The target is a DUF3293 domain-containing protein from Ferrovibrio.

Target sequence: MRGYRATTYAVTLPAKNHIDCEMLGLRLDENSPQADTFLKTVKAQSITCLNAWNPQSRVLNVTRNMAAHQRLRRDLAGYTALPHLGVPDRSTWRPEPGFAVLDLETEKAMALAQRHGQFGIVRYERGGIAELILTRLALK

Starting minibinder: MSKYEEYKKFLKEQYIQFMQAKKIRGMTLEKYKNSGASKEIIELLKNIKNPEKILNELIEEGNEKEKKFFKILLEKYKKS

In silico complex, binder last:
């Protein structure tokens, strides 16, 4: 595992009444009462975290990464997509932004991840645990 | 959405990311100013149209915390 277990998968929740950003953090193989409560409140069943940053784990310049990020945003039109950030426990601050998407089907999430050269997604279903699901790129 | 609006939205996301880092890792504006993340954003600003106009709009529209954040980027961009 390329440090996926040593990462907090942060999701920024919708703001209330101009309050500072509320957020939750997912950890692989852990339940999240905060995520369960949020999902119940908004009547959604799952959160899927994915990104388009640094495809195939190759560092790209920010202009190319931003272009990929905006392309993924357009691909997610029709879904509720919240700001997502993978925050490694020990690395220098070099965040990889992405989207935490409500009720995105696993098949579509995997297709999007593969299109953007990503090795995996992190999915949380209400009442469950955060799971890493690897793409075909990761299994080669 | 126009390119201008995409850039503006992306820059607003950087403020959100800073707030997440503040809550998770104790990031401060001083540490951010010297971070690799801010250096990458300065590189982006050098490659888009009208970066100062976008930043000035974000500063004018933002709350006090947002104003501080975007002023750091504007100042750093001008010195680059």
């Amino acid at each position: 595992m390329r440090g996926y277990r040593a990462t907090t998968y942060a999701v920024t929740l919708p703001a209330k009444n101009h309050i500072d950003c509320e957020m939750l953090g997912l950890r692989l193989d852990e339940n999240s009462p905060q995520a369960d409560t949020f999902l119940k409140t908004v009547k959604a069943q799952s959160i899927t975290c994915l990104n388009a940053w640094n495809p195939q784990s190759r560092v790209l310049n920010v202009t190319r990464n931003m272009a990929a990020h905006q392309r993924l945003r357009r691909d997610l039109a029709g879904y509720t997509a919240l700001p997502h950030l993978g925050v490694p426990d020990r690395s220098t601050w070099r965040p990889e932004p992405g989207f935490a998407v409500l009720d995105l089907e696993t098949e579509k999430a995997m297709a999007l991840a593969q299109r953007h050269g990503q090795f995996g997604i992190v999915r949380y279903e209400r009442g469950g645990i955060a799971e890493l699901i690897l793409t075909r790129l990761a299994l080669k | 959405m126009s390119k201008y609006e995409e850039y503006k939205k992306f820059l607003k996301e950087q403020y959100i990311q800073f707030m997440q880092a503040k809550k998770i890792r104790g990031m401060t504006l001083e540490k951010y100013k010297n971070s690799g993340a801010s250096k990458e954003i300065i590189e982006l600003l050098k490659n888009i149209k009208n970066p100062e106009k976008i930043l000035n709009e974000l500063i004018e529209e933002g709350n006090e915390k947002e104003k501080k954040f975007f002023k750091i980027l504007l100042e750093k961009y001008k010195k680059s």

Every structure and binding outcome described here comes from computational prediction, not from measurement.

The first step applies Ala21Gly/Leu44Lys to the starting binder, which serves as the reference until a variant surpasses it. Ala21, in helix 1, has no consistent target partner, while Leu44, in helix 3, rests against the target's Val62 and Met66. The predicted effect is strongly negative, and the pair is dropped. No reliable binding arrangement emerges. Glycine may loosen the helix and lysine may suit the nonpolar patch poorly, but their shares cannot be separated.

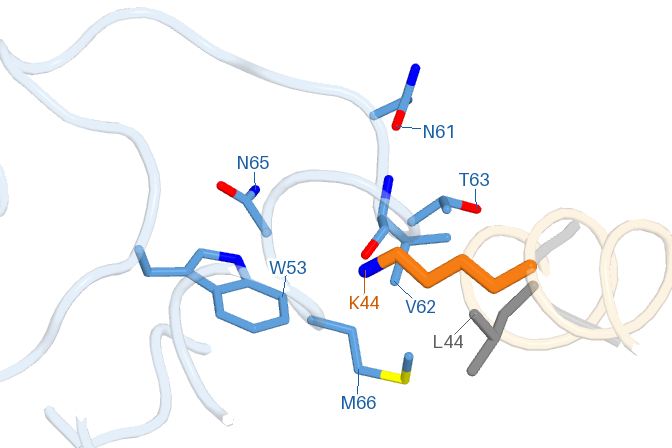
Leu44Lys, laid onto the reference pose near target Trp53, Val62 and Met66, with the old side chain in gray, the new one in orange and target residues in blue. The close-ups each come from a single predicted structure, whose polar contacts are dashed; the discussion ignores those that don't recur across predictions.

Step two is Lys23Met, in helix 1, where the lysine hydrogen-bonds to the backbone of target Cys21 and lies against target Met23. Predicted binding is essentially unchanged, so the reference stands. The new methionine keeps the nonpolar contact without the hydrogen bond, which suggests that this bond contributes little.

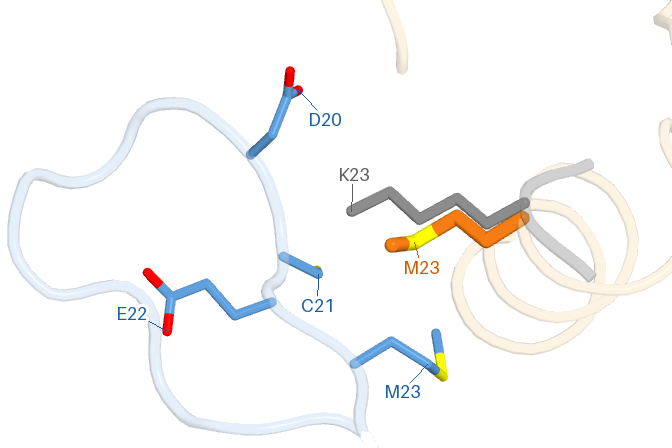
Lys23Met beside target Asp20, Cys21, Glu22 and Met23.

One turn back along the helix, Gln20Ile replaces a glutamine that hydrogen-bonds to the target's Thr12 and touches its Met23 and Leu85. The variant is a far better predicted binder and becomes the reference. Ile20 gives up the hydrogen bond, keeps the other contacts and adds target Ala10, while the binder's Met19 now meets target Cys21. These surroundings are mostly hydrophobic, so a branched hydrocarbon probably fits better than an amide that must shed water to be buried.

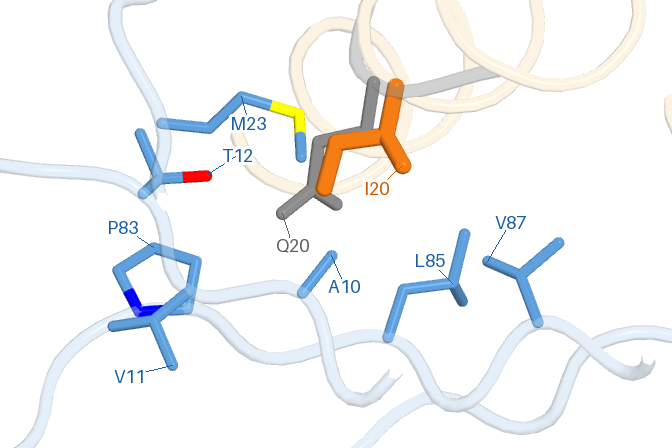
Gln20Ile among target Ala10, Thr12, Met23 and Leu85.

Phe10Trp enlarges a helix 1 ring that sits against the target's Trp53, Met66 and His69. This mutation is predicted to destabilize the complex greatly, and phenylalanine stays. The tryptophan still reaches Trp53 and Met66 but exchanges His69 for target Val62, and the binder's Met19 loses its contact. The site appears unable to seat the larger indole in the same way as a phenyl ring.

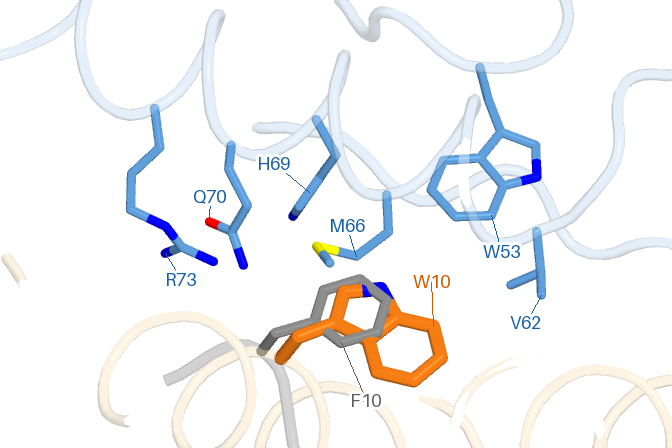
Phe10Trp with target Trp53, Val62, Met66 and His69.

In step five, Arg25Pro alters the far end of helix 1. The arginine lies along the target's Val87, Ser91 and Pro95 and hydrogen-bonds to the backbone of its Pro88, Arg90, Ser91 and Trp93. The result is expected to be a much weaker binder and is set aside. Proline holds no lasting contact with the target, and new contacts from binder Ala37 to target Pro95 and from binder Asn63 to the backbone of target His18 do not compensate. The likely cost is the loss of a guanidinium group that can serve several loop carbonyls at once, perhaps compounded by distortion of the helix.

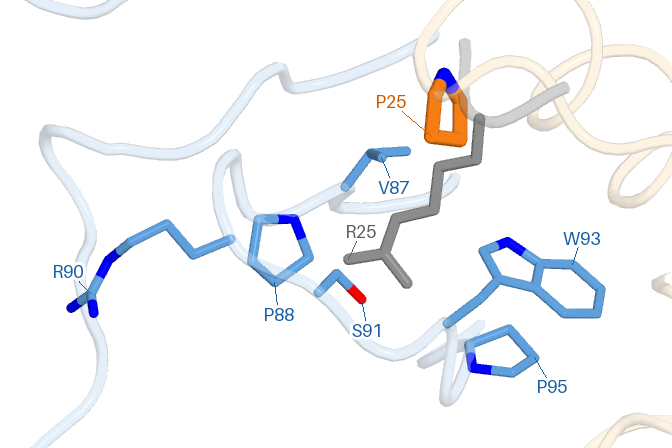
Arg25Pro beside target Val87, Pro88, Arg90, Ser91, Trp93 and Pro95.

Ile16Ala shortens a helix 1 side chain that touches the target's Thr12 and Pro83. The predicted effect is positive, and the mutation is carried forward. Alanine reaches both partners, so the extra bulk of isoleucine may have hindered the seating of the helix. Shifts elsewhere fit that reading: binder Met1 gains contact with target Arg73, the charge of binder Lys9 no longer lies close to that arginine, and binder Met19 leaves target Cys21.

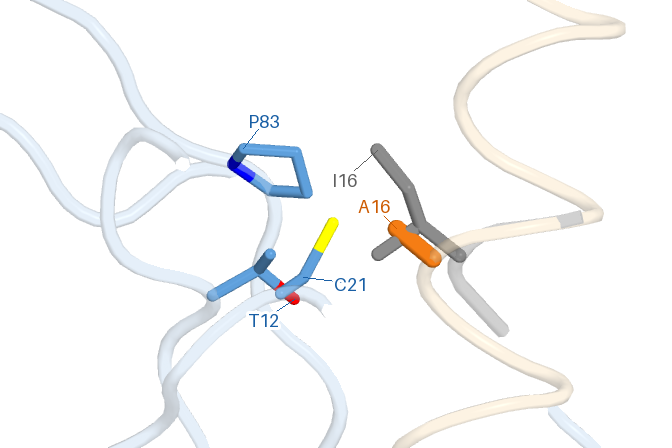
Ile16Ala with target Thr12, Cys21 and Pro83.

Step seven, Lys9Glu, reverses the charge of a helix 1 residue that still leans on target Arg73. The variant is a poorer predicted binder and is not kept. Glutamate touches Arg73 but forms no salt bridge with it, and the contacts alone do not explain the decline. One possibility is repulsion from the binder's own Glu6 and Glu13, each about a helical turn away.

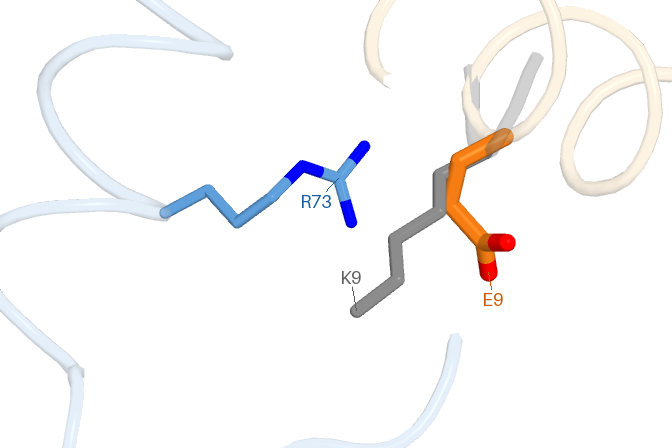
Lys9Glu next to target Arg73.

Tyr15His changes a helix 1 residue that only grazes target Cys21. The mutation is predicted to destabilize the complex severely, so the reference keeps its tyrosine. The variant cannot be placed on the target with any certainty, which so marginal a contact does not account for. Tyrosine may instead help to support the binder's own fold.

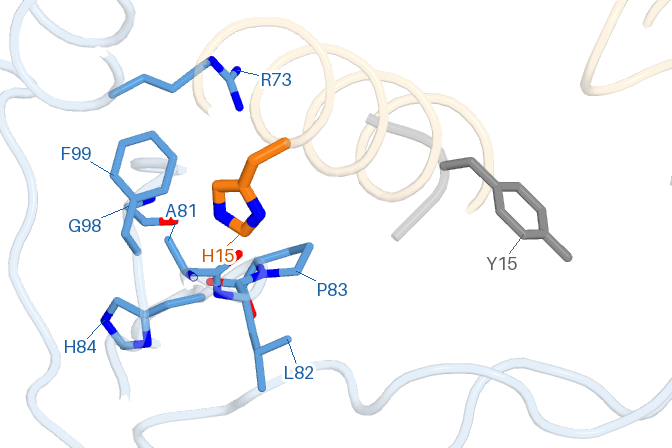
Tyr15His, laid onto the reference pose, with target Arg73, Leu82, Pro83, His84 and Phe99.

In step nine, Gln17Phe puts an aromatic ring in place of a helix 1 glutamine lying against the target's Leu85 and Pro97. This variant is expected to be a stronger binder and takes over as the reference. Phenylalanine meets the same partners. Both are nonpolar and the glutamine made no hydrogen bond to the target, so the gain plausibly comes from covering them with a broad hydrophobic face.

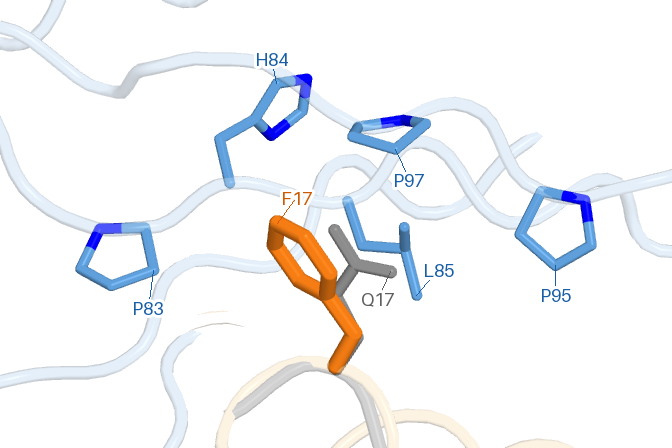
Gln17Phe near target Pro83, Leu85 and Pro97.

Step ten applies Lys9Glu to the reference that now carries Phe17, in which Lys9 again adjoins target Arg73. The predicted effect is negative, and lysine is retained. Glu9 touches the arginine without forming a salt bridge, and an added contact between binder Leu44 and target Val62 does not offset the loss. In both backgrounds, merely placing an opposite charge nearby fails to help.

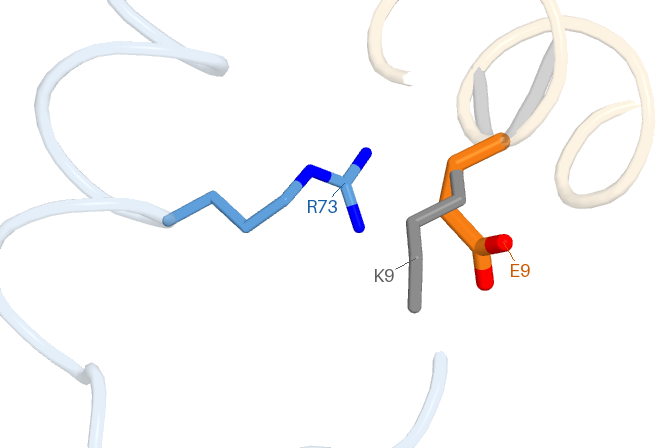
Lys9Glu and the side chain of target Arg73.

Glu6Asp/Arg25His changes both ends of helix 1. Glu6 contacts target Gln70, with a backbone hydrogen bond, and forms a salt bridge to target Arg74, while Arg25 holds the target backbone between Pro88 and Trp93. The double mutant is a poorer predicted binder, and neither mutation is adopted. Asp6 preserves the interactions of the glutamate, whereas His25 retains only target Val87. The shorter reach of histidine is thus the likelier cause, although this step does not isolate it.

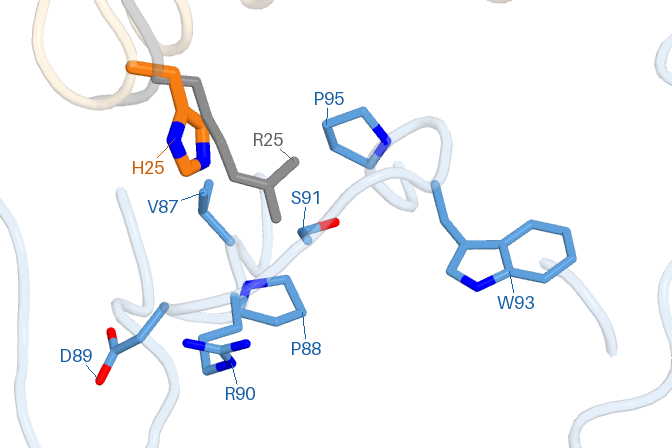
Arg25His with target Val87, Pro88, Arg90, Ser91 and Trp93.

Step twelve, Ala21Leu/Gly36Glu, involves positions in helices 1 and 3 that have no regular contact with the target. Together the mutations are predicted to stabilize the complex, and both enter the reference. Leu21 reaches the target's Leu85, Val87 and Pro95, while Glu36 only brushes target Arg94. Leucine probably fills a hydrophobic space that alanine left open, but replacing a helical glycine could also steady the binder, so neither can take sole credit.

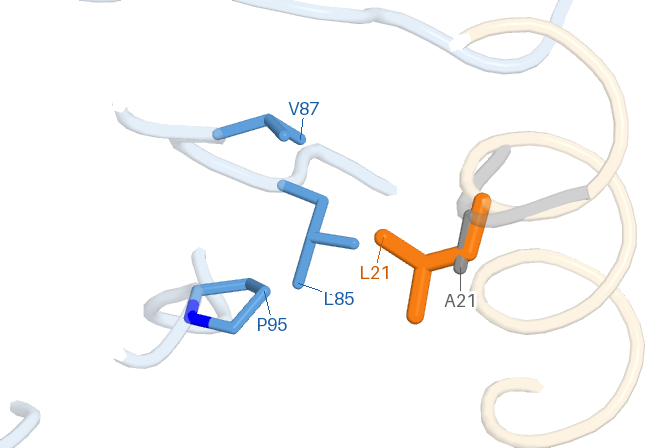
Ala21Leu facing target Leu85, Val87 and Pro95.

In helix 5, Lys65Tyr replaces a lysine that lies against target Asp20 and forms a salt bridge with it. The predicted effect is about neutral, leaving the reference in place. Tyrosine makes no persistent contact with the target. The ion pair therefore seems dispensable, as salt bridges often are when water competes for both charges.

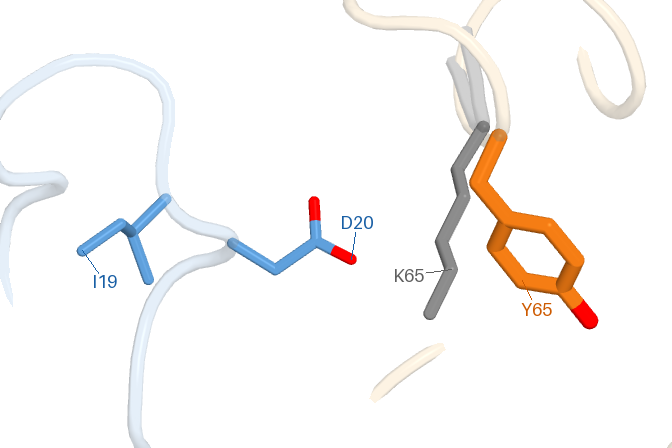
Lys65Tyr near target Ile19 and Asp20.

Leu21Ile moves the branch point of the side chain that now covers the target's Leu85, Val87 and Pro95. The variant is expected to bind about as well as the reference, which keeps leucine. Isoleucine touches the same residues, suggesting that this patch accepts either shape of an aliphatic group of this size.

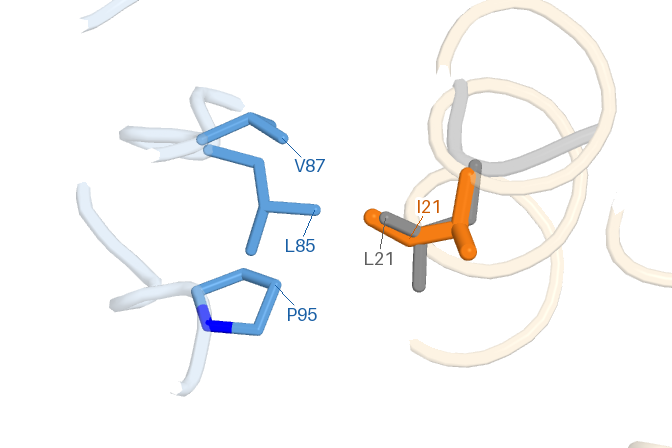
Leu21Ile against target Leu85, Val87 and Pro95.

Step fifteen, Asn63Asp, adds a negative charge in a binder loop, at a residue with no settled target partner. It makes no appreciable difference to predicted binding and is not carried forward. Aspartate likewise stays free of the target, which probably explains the indifference.

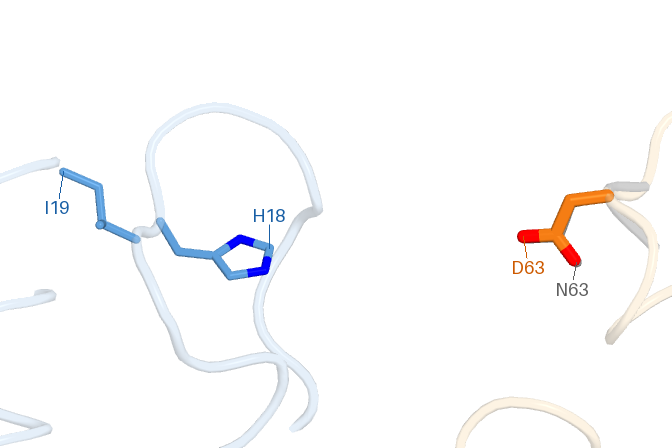
Asn63Asp with target His18 and Ile19.

Met1Gln/Phe17Val alters the binder's N-terminal methionine, which touches target Arg73, and the ring that by now spans the target's Pro83, Leu85 and Pro97. This is a far poorer predicted binder, and the pair is discarded. No dependable placement is obtained from which to read new contacts. Valine is smaller than phenylalanine and less at home in a helix, so it may leave the patch uncovered, though the loss of Met1 could also contribute.

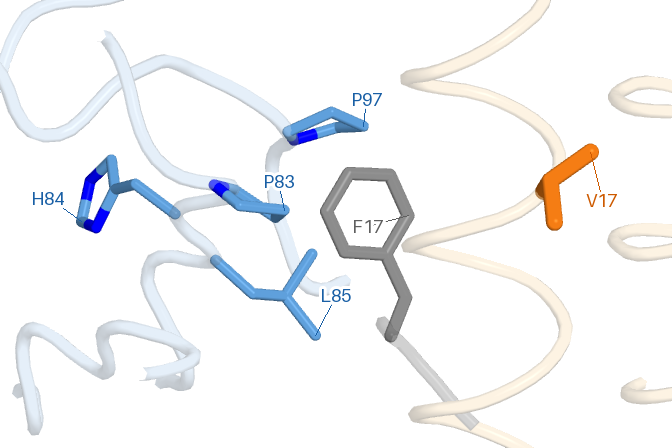
Phe17Val, laid onto the reference pose, with target Pro83, His84, Leu85 and Pro97.

Step seventeen is Leu21Pro, at the helix 1 position resting on the target's Leu85, Val87 and Pro95. A large negative effect is predicted, and leucine remains. Proline only skims Leu85, and the binder's Met1 parts from target Arg73. Besides covering less surface, proline lacks the amide hydrogen needed for helical hydrogen bonding and may bend the main binding helix.

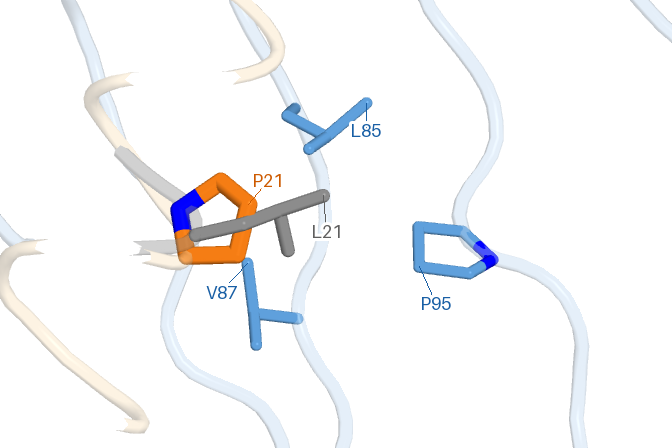
Leu21Pro beside target Leu85, Val87 and Pro95.

The best design overall is the reference established in step twelve. It carries Ile16Ala/Gln17Phe/Gln20Ile/Ala21Leu/Gly36Glu and is a far better predicted binder than the start, with a confidently modelled interface.

Final sequence: MSKYEEYKKFLKEQYAFFMILKKIRGMTLEKYKNSEASKEIIELLKNIKNPEKILNELIEEGNEKEKKFFKILLEKYKKS

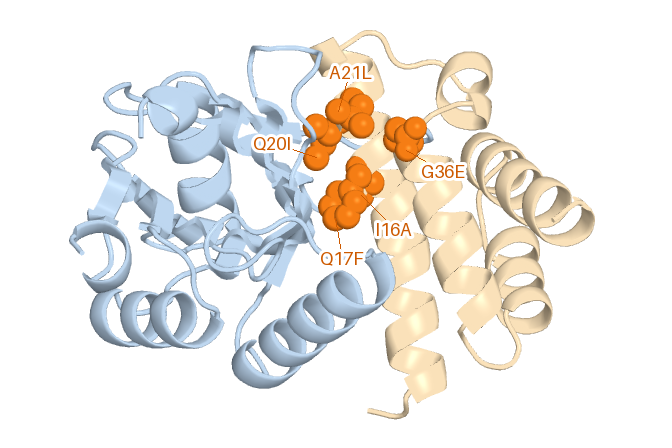
The whole final complex, with the target in pale blue, the binder in pale orange and the side chains that differ from the start as orange spheres.

For this target, the predictions favor one long helix that lays hydrophobic side chains across the strand surface around the target's Ala10, Met23, Leu85 and Val87 and the nearby Pro95 and Pro97. On the binder, that means phenylalanine at 17, isoleucine at 20 and leucine or isoleucine at 21. Size matters as well as hydrophobicity: alanine is preferred to isoleucine at 16, and phenylalanine to tryptophan at 10, beside target Trp53, Met66 and His69. At 25 the predictions favor arginine, which hydrogen-bonds to the target backbone from Pro88 to Trp93.

The modelled interface also includes salt bridges from binder Glu6, Glu13 and Glu40 to target Arg74, Arg73 and Arg94, respectively, and nonpolar contacts from binder Tyr7, Ile24 and Leu44, although no step tests these individually. Binder positions 23, 63 and 65 tolerate the substitutions tried. The predictions argue against proline at 21 or 25, glutamate at 9 and histidine in place of Tyr15. Glycine at 21, lysine at 44, valine at 17 and histidine at 25 also look unfavorable, with the caution that each appears only alongside another mutation.